# Mutating a helical minibinder against a Polaromonas adhesin-like protein

The starting design is an 80-residue minibinder whose two helices lie against a surface-adhesin protein E-like domain-containing protein from an unclassified Polaromonas.

Target: MKTLIMLCCLWCHTLAHAGTDWFNIMGDAADESVNTIEVDPTPVSITGDTRIMRVRVSRSQDRANWDGVIYRSYVSEVLFECPQGVARFLSIDYYRVPGWKGEPYLRREYSQTEPRMMQFRDVEPNPHQRIIRAACQTSNIINN

Starting design: MSEEEDEFREEVEEAFQRMYQQFIANLQFAKALMADPDAEELEIYREQYERVYRNIIRNLRKFRRLIRRYRRQREHREHQ

Here is the predicted structure of the unmutated complex.
């Protein structure tokens, strides 16, 4: 009993850090003054030639989305439509602060009938195509 | 008692498999980015690739040590 509990506690601490490791595409999550784009390479789901993956962005300044929602950072679920070479947002959790700190203050969900394509406004060079190509290659192997 | 040990072992093995799959996903994603013809930040991606690889090796070593320690404790009790 006590030996098994002690092993569980030690292992849980070790394995807790094996969770979400955000892969940095650009910027620096610790630097609030820069644009930062990161991807969770572990898919939320895989369905045929599509996958849902999480993408998070922290902007160097306040921005407005398509509907005038003011944000500084966001975490999103993105549907990657690999045969078409595009990705569209399914949901976005918006933060008023950089670096995804605290709780999101607004959540938006998007449907296929009113799609919002994943691109990163005012980012040059824009990494969205590289992200799509990488997501569509690695997801096939993980689904094995 | 032994059912609890079996459940614990299964939970540990499942957690290791999830961790391993996450690390493999990270490595494959990094390789895809580094191979992309439009890649402009190869050094940053290479550094992340190497960091993920080191993390996998470190976690495999920790897993092996935990399993060995569990076996020794079990064998010690059975011997006594």
């Amino acid at each position: 009993m006590k030996t098994l509990i002690m092993l569980c506690c030690l292992w849980c601490h070790t394995l807790a850090h094996a969770g979400t490791d955000w892969f940095n595409i650009m910027g620096d999550a610790a630097d609030e003054s820069v644009n930062t784009i990161e991807v969770d390479p572990t898919p939320v789901s895989i369905t045929g030639d599509t996958r849902i993956m999480r993408v998070r962005v922290s902007r160097s300044q306040d921005r407005a989305n398509w509907d005038g929602v003011i944000y500084r950072s966001y975490v999103s679920e993105v549907l990657f439509e690999c045969p078409q070479g595009v990705a569209r947002f399914l949901s976005i959790d918006y933060y008023r602060v950089p670096g995804w700190k605290g709780e999101p203050y607004l959540r938006r969900e998007y449907s296929q009938t009113e799609p919002r394509m994943m691109q990163f406004r005012d980012v040059e060079p824009n990494p969205h195509q590289r992200i799509i190509r990488a997501a569509c290659q690695t997801s096939n192997i993980i689904n094995n | 008692m032994s059912e609890e040990e079996d459940e614990f072992r299964e939970e540990v093995e499942e957690a290791f498999q999830r961790m391993y799959q996450q690390f493999i996903a990270n490595l494959q994603f990094a390789k895809a980015l580094m191979a992309d013809p439009d890649a402009e930040e190869l050094e940053i991606y290479r550094e992340q690739y190497e960091r993920v690889y080191r993390n996998i090796i470190r976690n495999l070593r920790k897993f092996r040590r935990l399993i060995r320690r569990y076996r020794r404790q079990r064998e010690h009790r059975e011997h006594q």

Binder F29 and L33, on helix 1, sit against a largely nonpolar patch that includes target F23, I25 and A134. Binder F8, V12, F63 and L66 meet the target's N-terminal helix, while binder D36 and D38 form salt bridges with target R133. All structures and binding outcomes here are computational estimates, and none has been measured.

1. Q: What does F8Y/Q28F/F63D do? A: Binder F8 touches target L4 and C8, Q28 grazes target T138, I141 and I142, and F63 rests on target W11. Predicted binding is weaker. The model cannot place this design reliably, so its contacts are unknown. Trading an aromatic ring for a charge beside a tryptophan could be costly, but any of the mutations may be responsible.

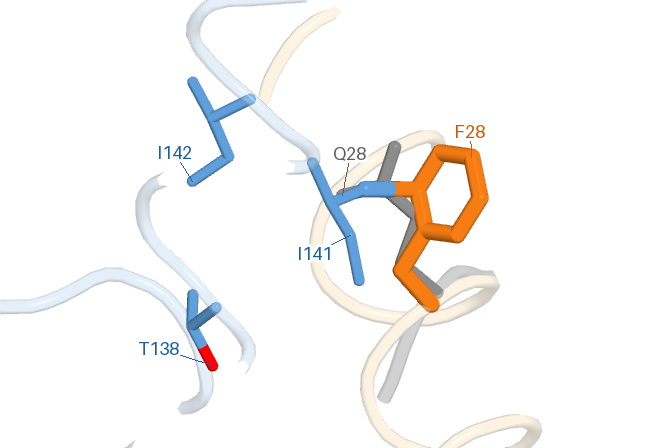
Q28F near target T138, I141 and I142, with the old side chain gray, the new one orange and target residues blue. Each close-up shows one of several predicted models, with close polar atoms joined by dashes; the text counts only contacts that most of the models share.

2. Q: How does A30E/L66A fare? A: Binder A30 lies against target F23, and L66 against target W11. Predicted affinity is much lower, and no trustworthy pose emerges. Glutamate may crowd the phenylalanine, or alanine may leave the tryptophan uncovered.

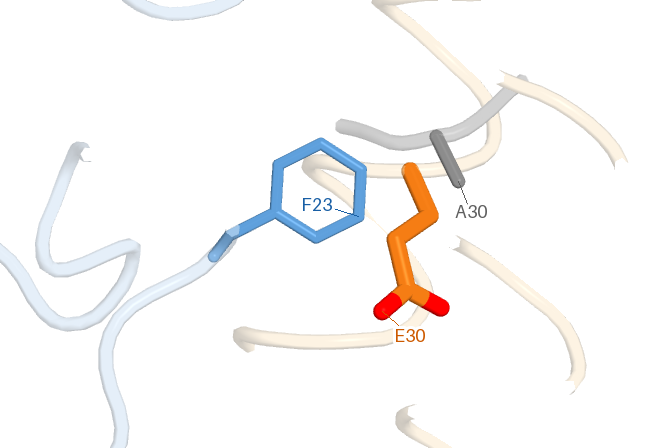
A30E beside target F23.

3. Q: What about Q28A alone? A: This helix 1 glutamine only brushes target T138, I141 and I142. The design is expected to be a weaker binder, and its placement is uncertain. Such light contacts hardly explain the loss, though a long polar side chain may suit this target loop.

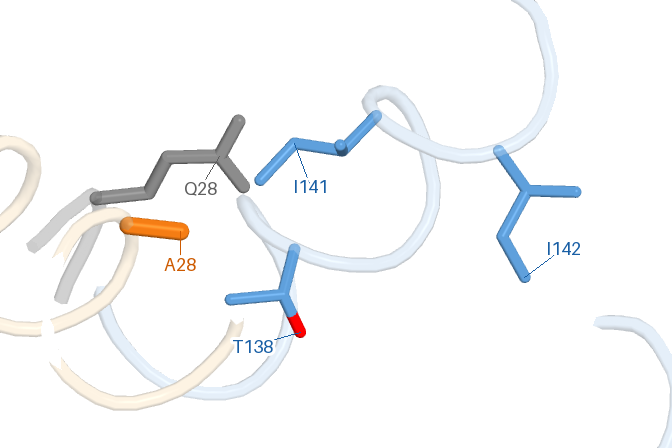
Q28A near target T138, I141 and I142.

4. Q: Does K62V make a difference? A: Binder K62, on helix 2, skims target W11 and T14. Predicted affinity is about the same. Valine makes no lasting contact and the pose shifts, so the lysine probably contributes little. The starting design remains the best so far.

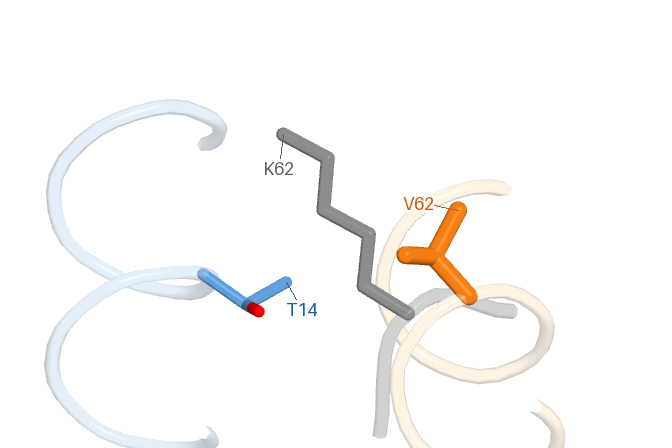
K62V near target T14, with the old binder laid onto the new pose.

5. Q: What happens with I44H/Y70T? A: Both sit on helix 2, where I44 has no regular partner and Y70 leans on target L7. Predicted binding is much stronger, and this becomes the best design so far. H44 packs against target N24 and hydrogen-bonds to its side chain and backbone, while T70 just reaches target L4. Binder Y45 also gains contact with target F23 and R130. Histidine offers polar groups that isoleucine lacks, a plausible reason for the gain, though neither mutation is tested alone.

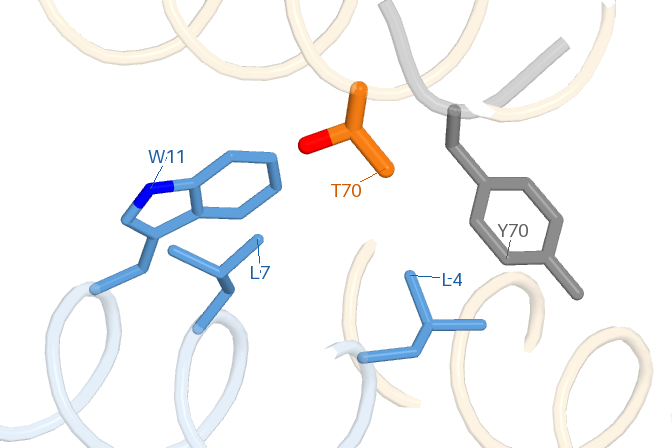
Y70T with target L4, L7 and W11.

6. Q: Where does Q28A/L33A/T70L lead? A: In the best design so far, Q28 hydrogen-bonds to the backbone of target S139, L33 covers target F23, I25, R130 and A134, and T70 grazes target L4. The modelled interaction gets much weaker. A28 touches target I141 and L70 meets target L4 and C8, but A33 keeps only target F23 and a backbone hydrogen bond to target R130. Binder F29 also loses target I25. Thinner central packing and the missing glutamine bond are both likely costs.

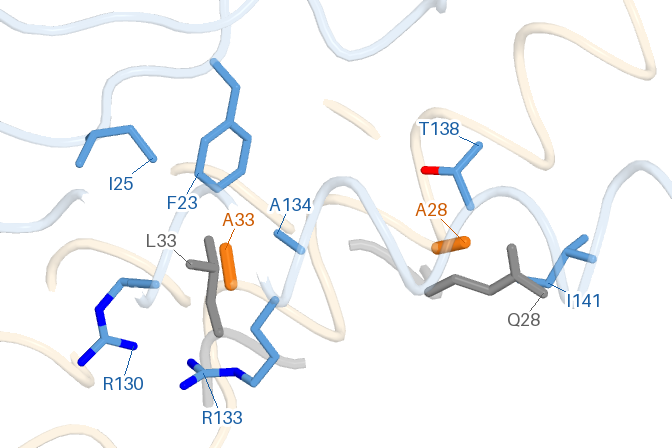
L33A and Q28A among target F23, I25, R130, R133, A134, T138 and I141.

7. Q: What comes of E4A/Q48K/I67V? A: Binder E4 hydrogen-bonds to the backbone of target M1. Q48 lies on target F23 and N24, bonding to the latter's backbone, and I67 has no consistent contact. This design is predicted to bind far worse. The pose shifts, K48 bonds to the backbone of target G27 instead, and A4 and V67 hold no contacts. Binder R51, V52 and N55 lose their hold on target D21 and W22, suggesting that helix 2 is dislodged from its seat.

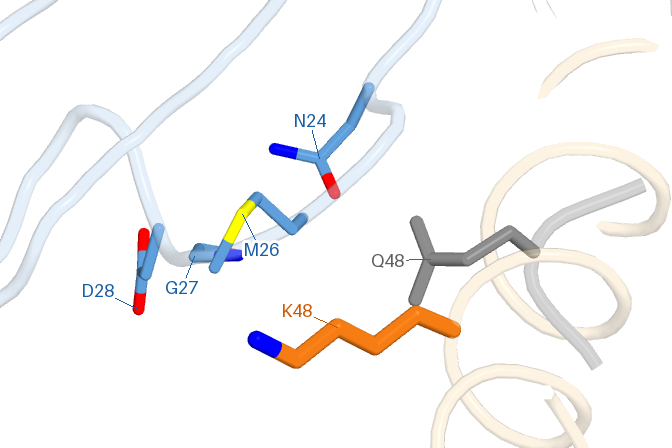
Q48K with target N24, M26, G27 and D28, the old binder laid onto the new pose.

8. Q: How does N26L turn out? A: This helix 1 asparagine makes only glancing contact with target F23 and P41. Predicted affinity is higher, so the mutation is carried forward. Leucine packs against both rings. It is close to asparagine in size but nonpolar, which probably suits a gap lined by phenylalanine and proline.

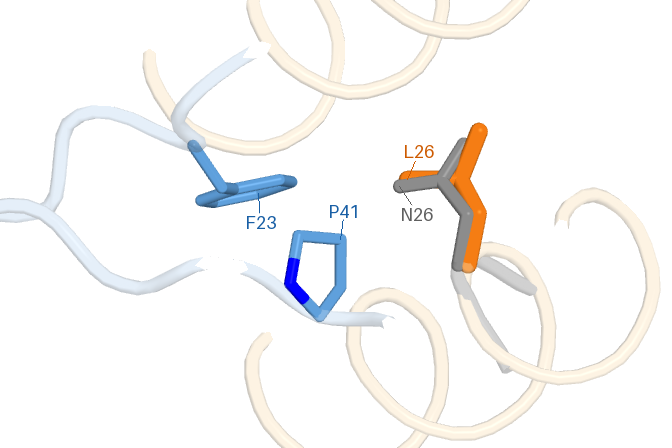
N26L with target F23 and P41.

9. Q: What is the effect of L42R? A: Binder L42, on helix 2, has no stable contact with the target. Predicted binding is weaker. Arginine finds no partner either, yet the binder adopts a different pose. The contacts give no explanation, though the leucine may support the binder's own fold.

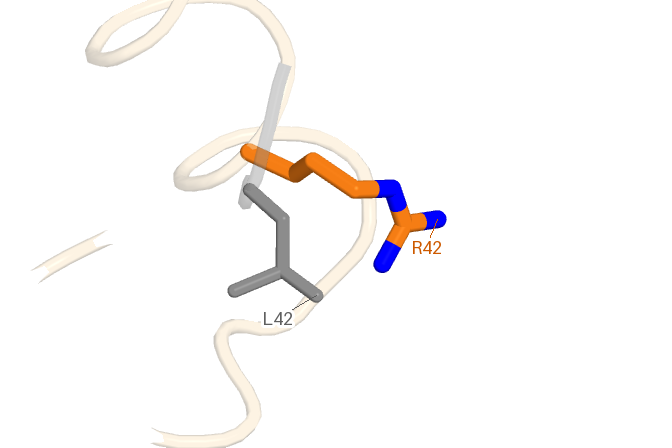
L42R, with no target residue close enough to draw.

10. Q: And A15Q/Y49F/V52Y? A: Binder A15 currently has no regular partner, Y49 brushes target F23, and V52 rests on target D21. The design is predicted to bind worse. Q15 reaches target W11 and L15, F49 still brushes target F23, and Y52 spreads across target D21, W22 and P41. Binder E41 gains a salt bridge to target R130 as D38 loses one to target R133. The added contacts do not account for the decline, though tyrosine may be too bulky at position 52.

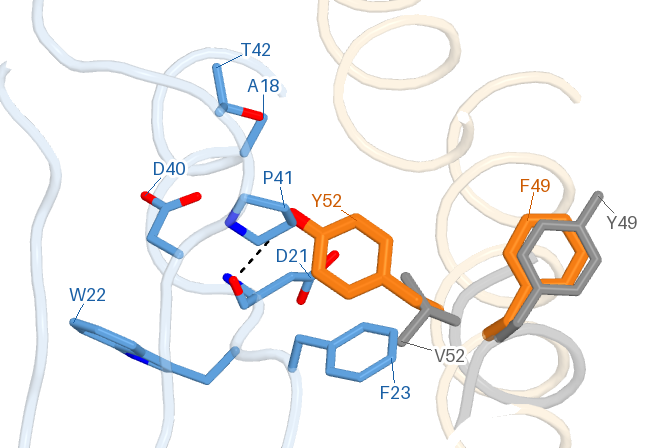
V52Y and Y49F near target A18, D21, W22, F23, D40, P41 and T42.

11. Q: How does A15Q/A25N/I56L compare? A: Binder A15 and I56 lack steady contacts, and A25 lightly touches target P41, T42, P43 and T138. The modelled interaction gets stronger, making this the best design so far. Q15 meets target L15, and L56 grazes target D21. N25 packs on target P43 and hydrogen-bonds to the backbone of target S139, while binder Q21 gains backbone bonds to target S139 and I141. Amides pairing with this loop may outweigh the salt bridges lost by binder D38 and R51, but no single mutation can be credited.

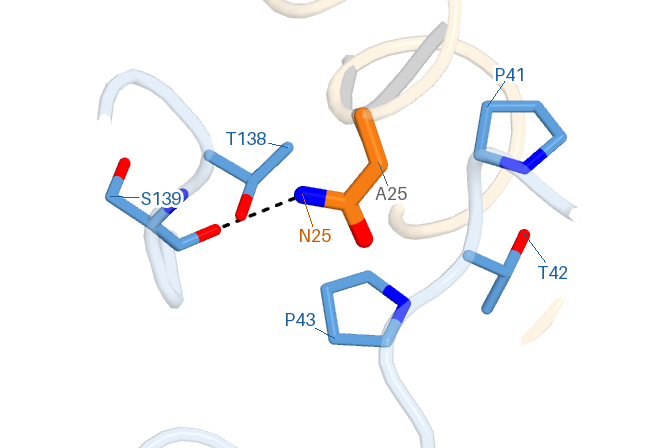
A25N with target P41, T42, P43, T138 and S139.

12. Q: What does L26K/T70V/R77E bring? A: Binder L26 sits against target F23 and P41, T70 skims target L7, and R77 touches target T3. Predicted affinity is lower. In a shifted pose, K26 keeps target P41 but leaves target F23 for D21 and the backbone of T20. V70 still skims target L7, and E77 has no steady partner. Losing leucine's nonpolar fit is a likely contributor, consistent with design 8.

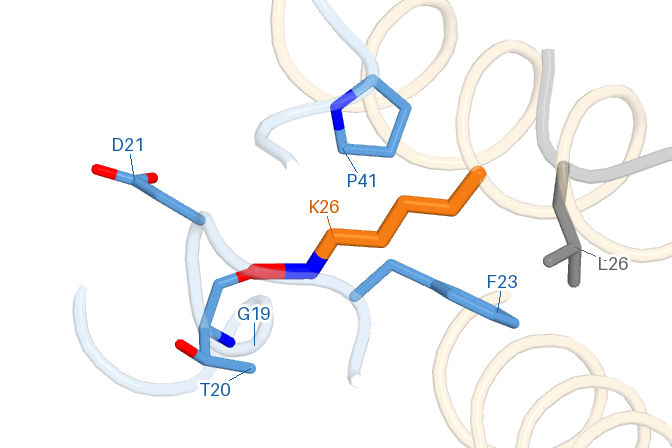
L26K with target G19, T20, D21, F23 and P41.

13. Q: What follows from F8L/E11L/Q48M? A: Binder F8 touches target L4, E11 touches target C8, and Q48 hydrogen-bonds to the backbone of target N24. This is expected to be a much weaker binder. Neither leucine holds a contact. M48 packs on target F23 and N24 without the hydrogen bond, and binder R51 loses its bond to target W22. Together with design 7, this suggests that the glutamine amide matters, although both designs include other mutations.

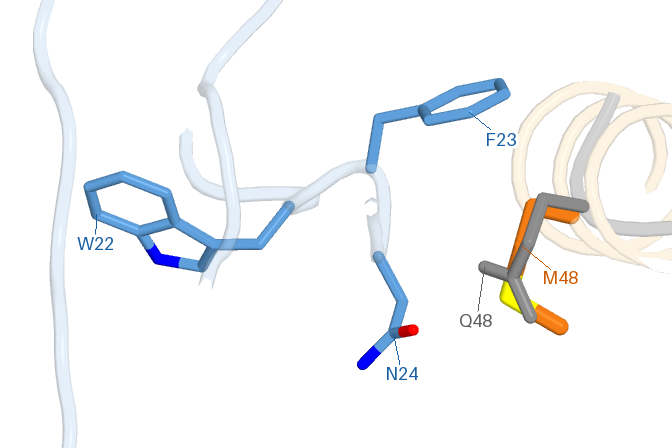
Q48M with target W22, F23 and N24.

14. Q: What does V12T change? A: This helix 1 valine lies against target W11. Predicted binding is essentially unchanged, and the mutation is not kept. Threonine, similar in shape but polar, gives up the contact, which therefore seems dispensable.

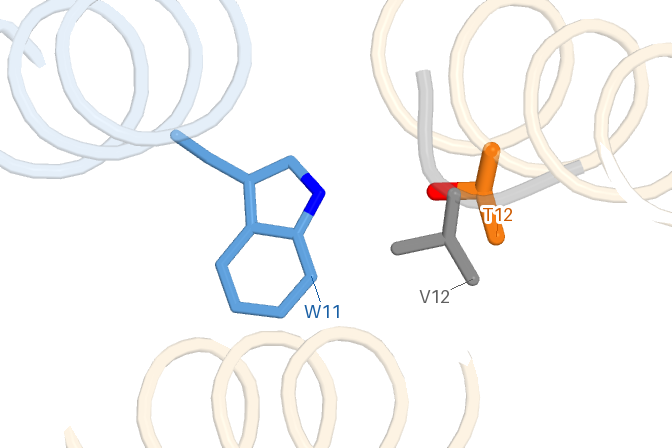
V12T near target W11.

15. Q: What happens with Y45F? A: Binder Y45 packs on target F23, I25 and R130, and hydrogen-bonds to that arginine. Predicted affinity holds level, and tyrosine stays. Phenylalanine preserves the packing without the bond, so the hydroxyl appears to add little.

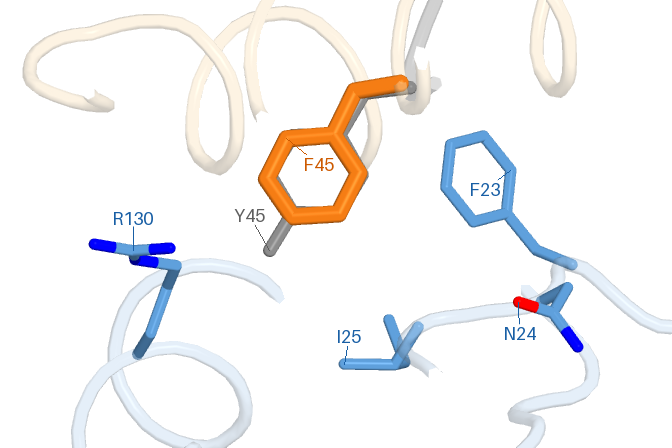
Y45F with target F23, N24, I25 and R130.

16. Q: How about F16Y? A: Binder F16, on helix 1, has no persistent target contact. The design is predicted to bind about as well and is not adopted. Tyrosine stays clear too, presumably leaving its hydroxyl nothing on the target to pair with. Elsewhere, binder D36 regains contact with target R130.

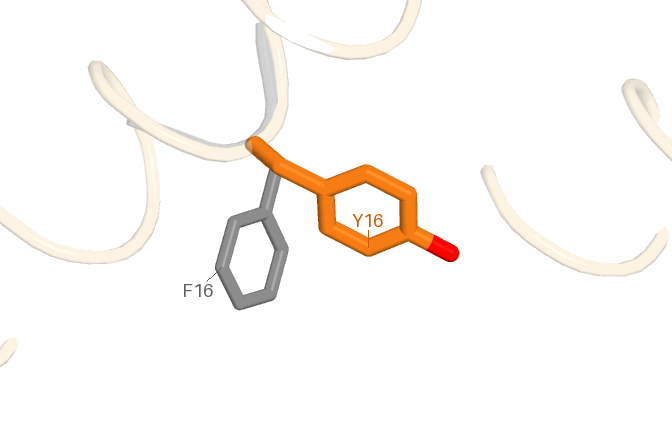
F16Y, with no target residue near enough to show.

17. Q: How does Q28A/F29M play out? A: Binder Q28 now packs on target T138 and hydrogen-bonds to target S139. F29 nestles among target F23, I25, V39, P41, M53, A134 and A135. Predicted binding is far weaker. The binder takes a different pose, in which both new residues touch only target F23. Flexible methionine probably cannot fill the pocket as a ring does, but Q28A is unfavorable alone in design 3 and may share the blame.

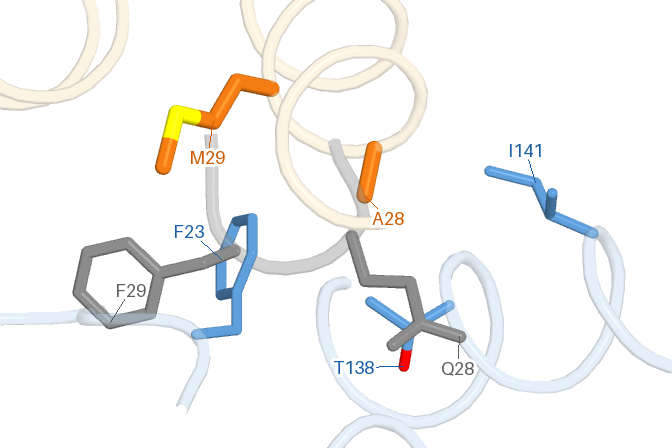
F29M and Q28A with target F23, T138 and I141, the old binder laid onto the new pose.

18. Q: What results from E4W/I24V/L66F? A: Binder E4 grazes target L4, I24 rests on target I141, and L66 on target W11. The modelled interaction is about as strong as before, and these mutations are not kept. V24 retains its contact, neither new aromatic settles on the target, and binder V12 loses target W11. Packing against that tryptophan again appears optional in this background.

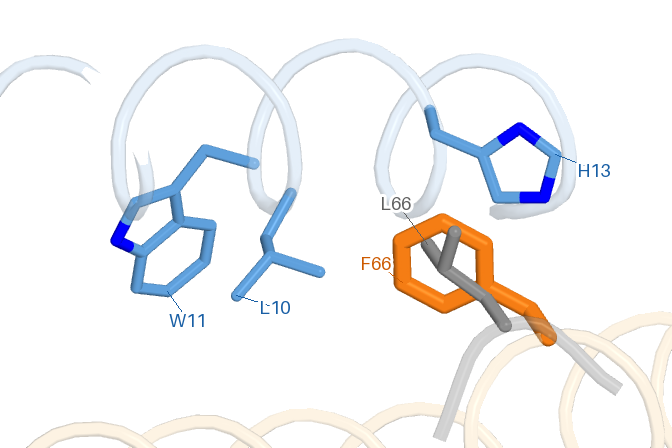
L66F near target L10, W11 and H13.

19. Q: What does L42R do in the best design so far, which has changed since design 9? A: Binder L42 still has no steady partner on the target. Predicted affinity is much lower. Arginine again makes no lasting contact and the pose is different, hinting at an indirect effect on the binder's shape.

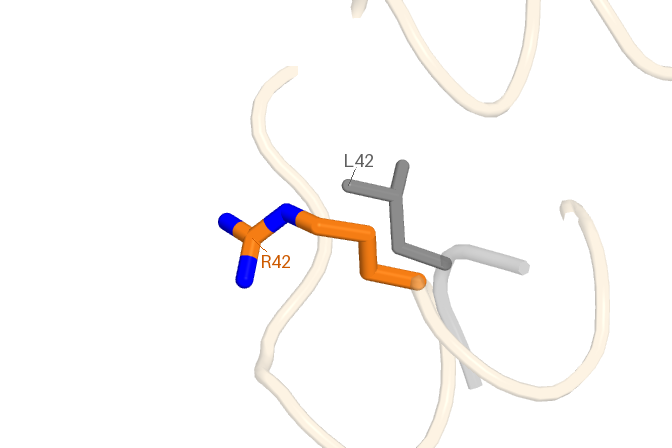
L42R, with no target residue within drawing range.

The best design overall is design 11, carrying A15Q/A25N/N26L/I44H/I56L/Y70T. It is predicted to bind far better than the start, with a confidently modelled interface.

Final design: MSEEEDEFREEVEEQFQRMYQQFINLLQFAKALMADPDAEELEHYREQYERVYRNLIRNLRKFRRLIRRTRRQREHREHQ

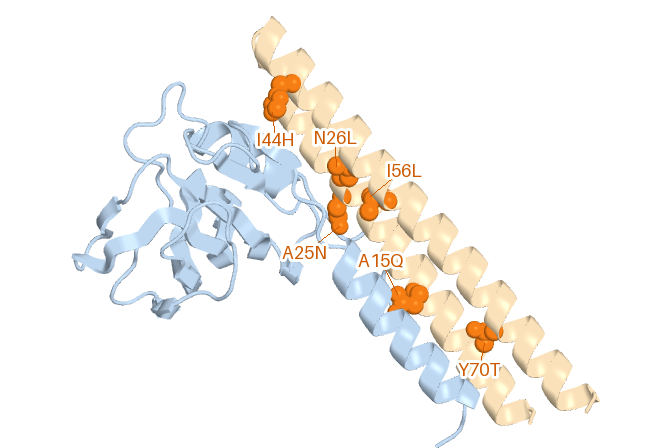
The final complex, with the target pale blue, the binder pale orange and side chains that differ from the start as orange spheres.

The predictions favor a nonpolar center around target F23, I25, P41 and A134. On the binder, that means an aromatic ring at 29, leucines at 26 and 33, small A30, and tyrosine or phenylalanine at 45. Around this center they favor hydrogen-bonding side chains: binder H44 and Q48 for target N24, and binder Q21, N25 and Q28 for the target loop around S139. Single mutations support L26 and Q28 directly, whereas most other preferences are inferred from contacts and combined changes.

Binder positions 12, 16 and 62 tolerate the substitutions tried. The predictions argue against alanine at 28 and arginine at 42, and more tentatively against shrinking the central side chains, putting charge at 26 or 30, or replacing the amide at 48.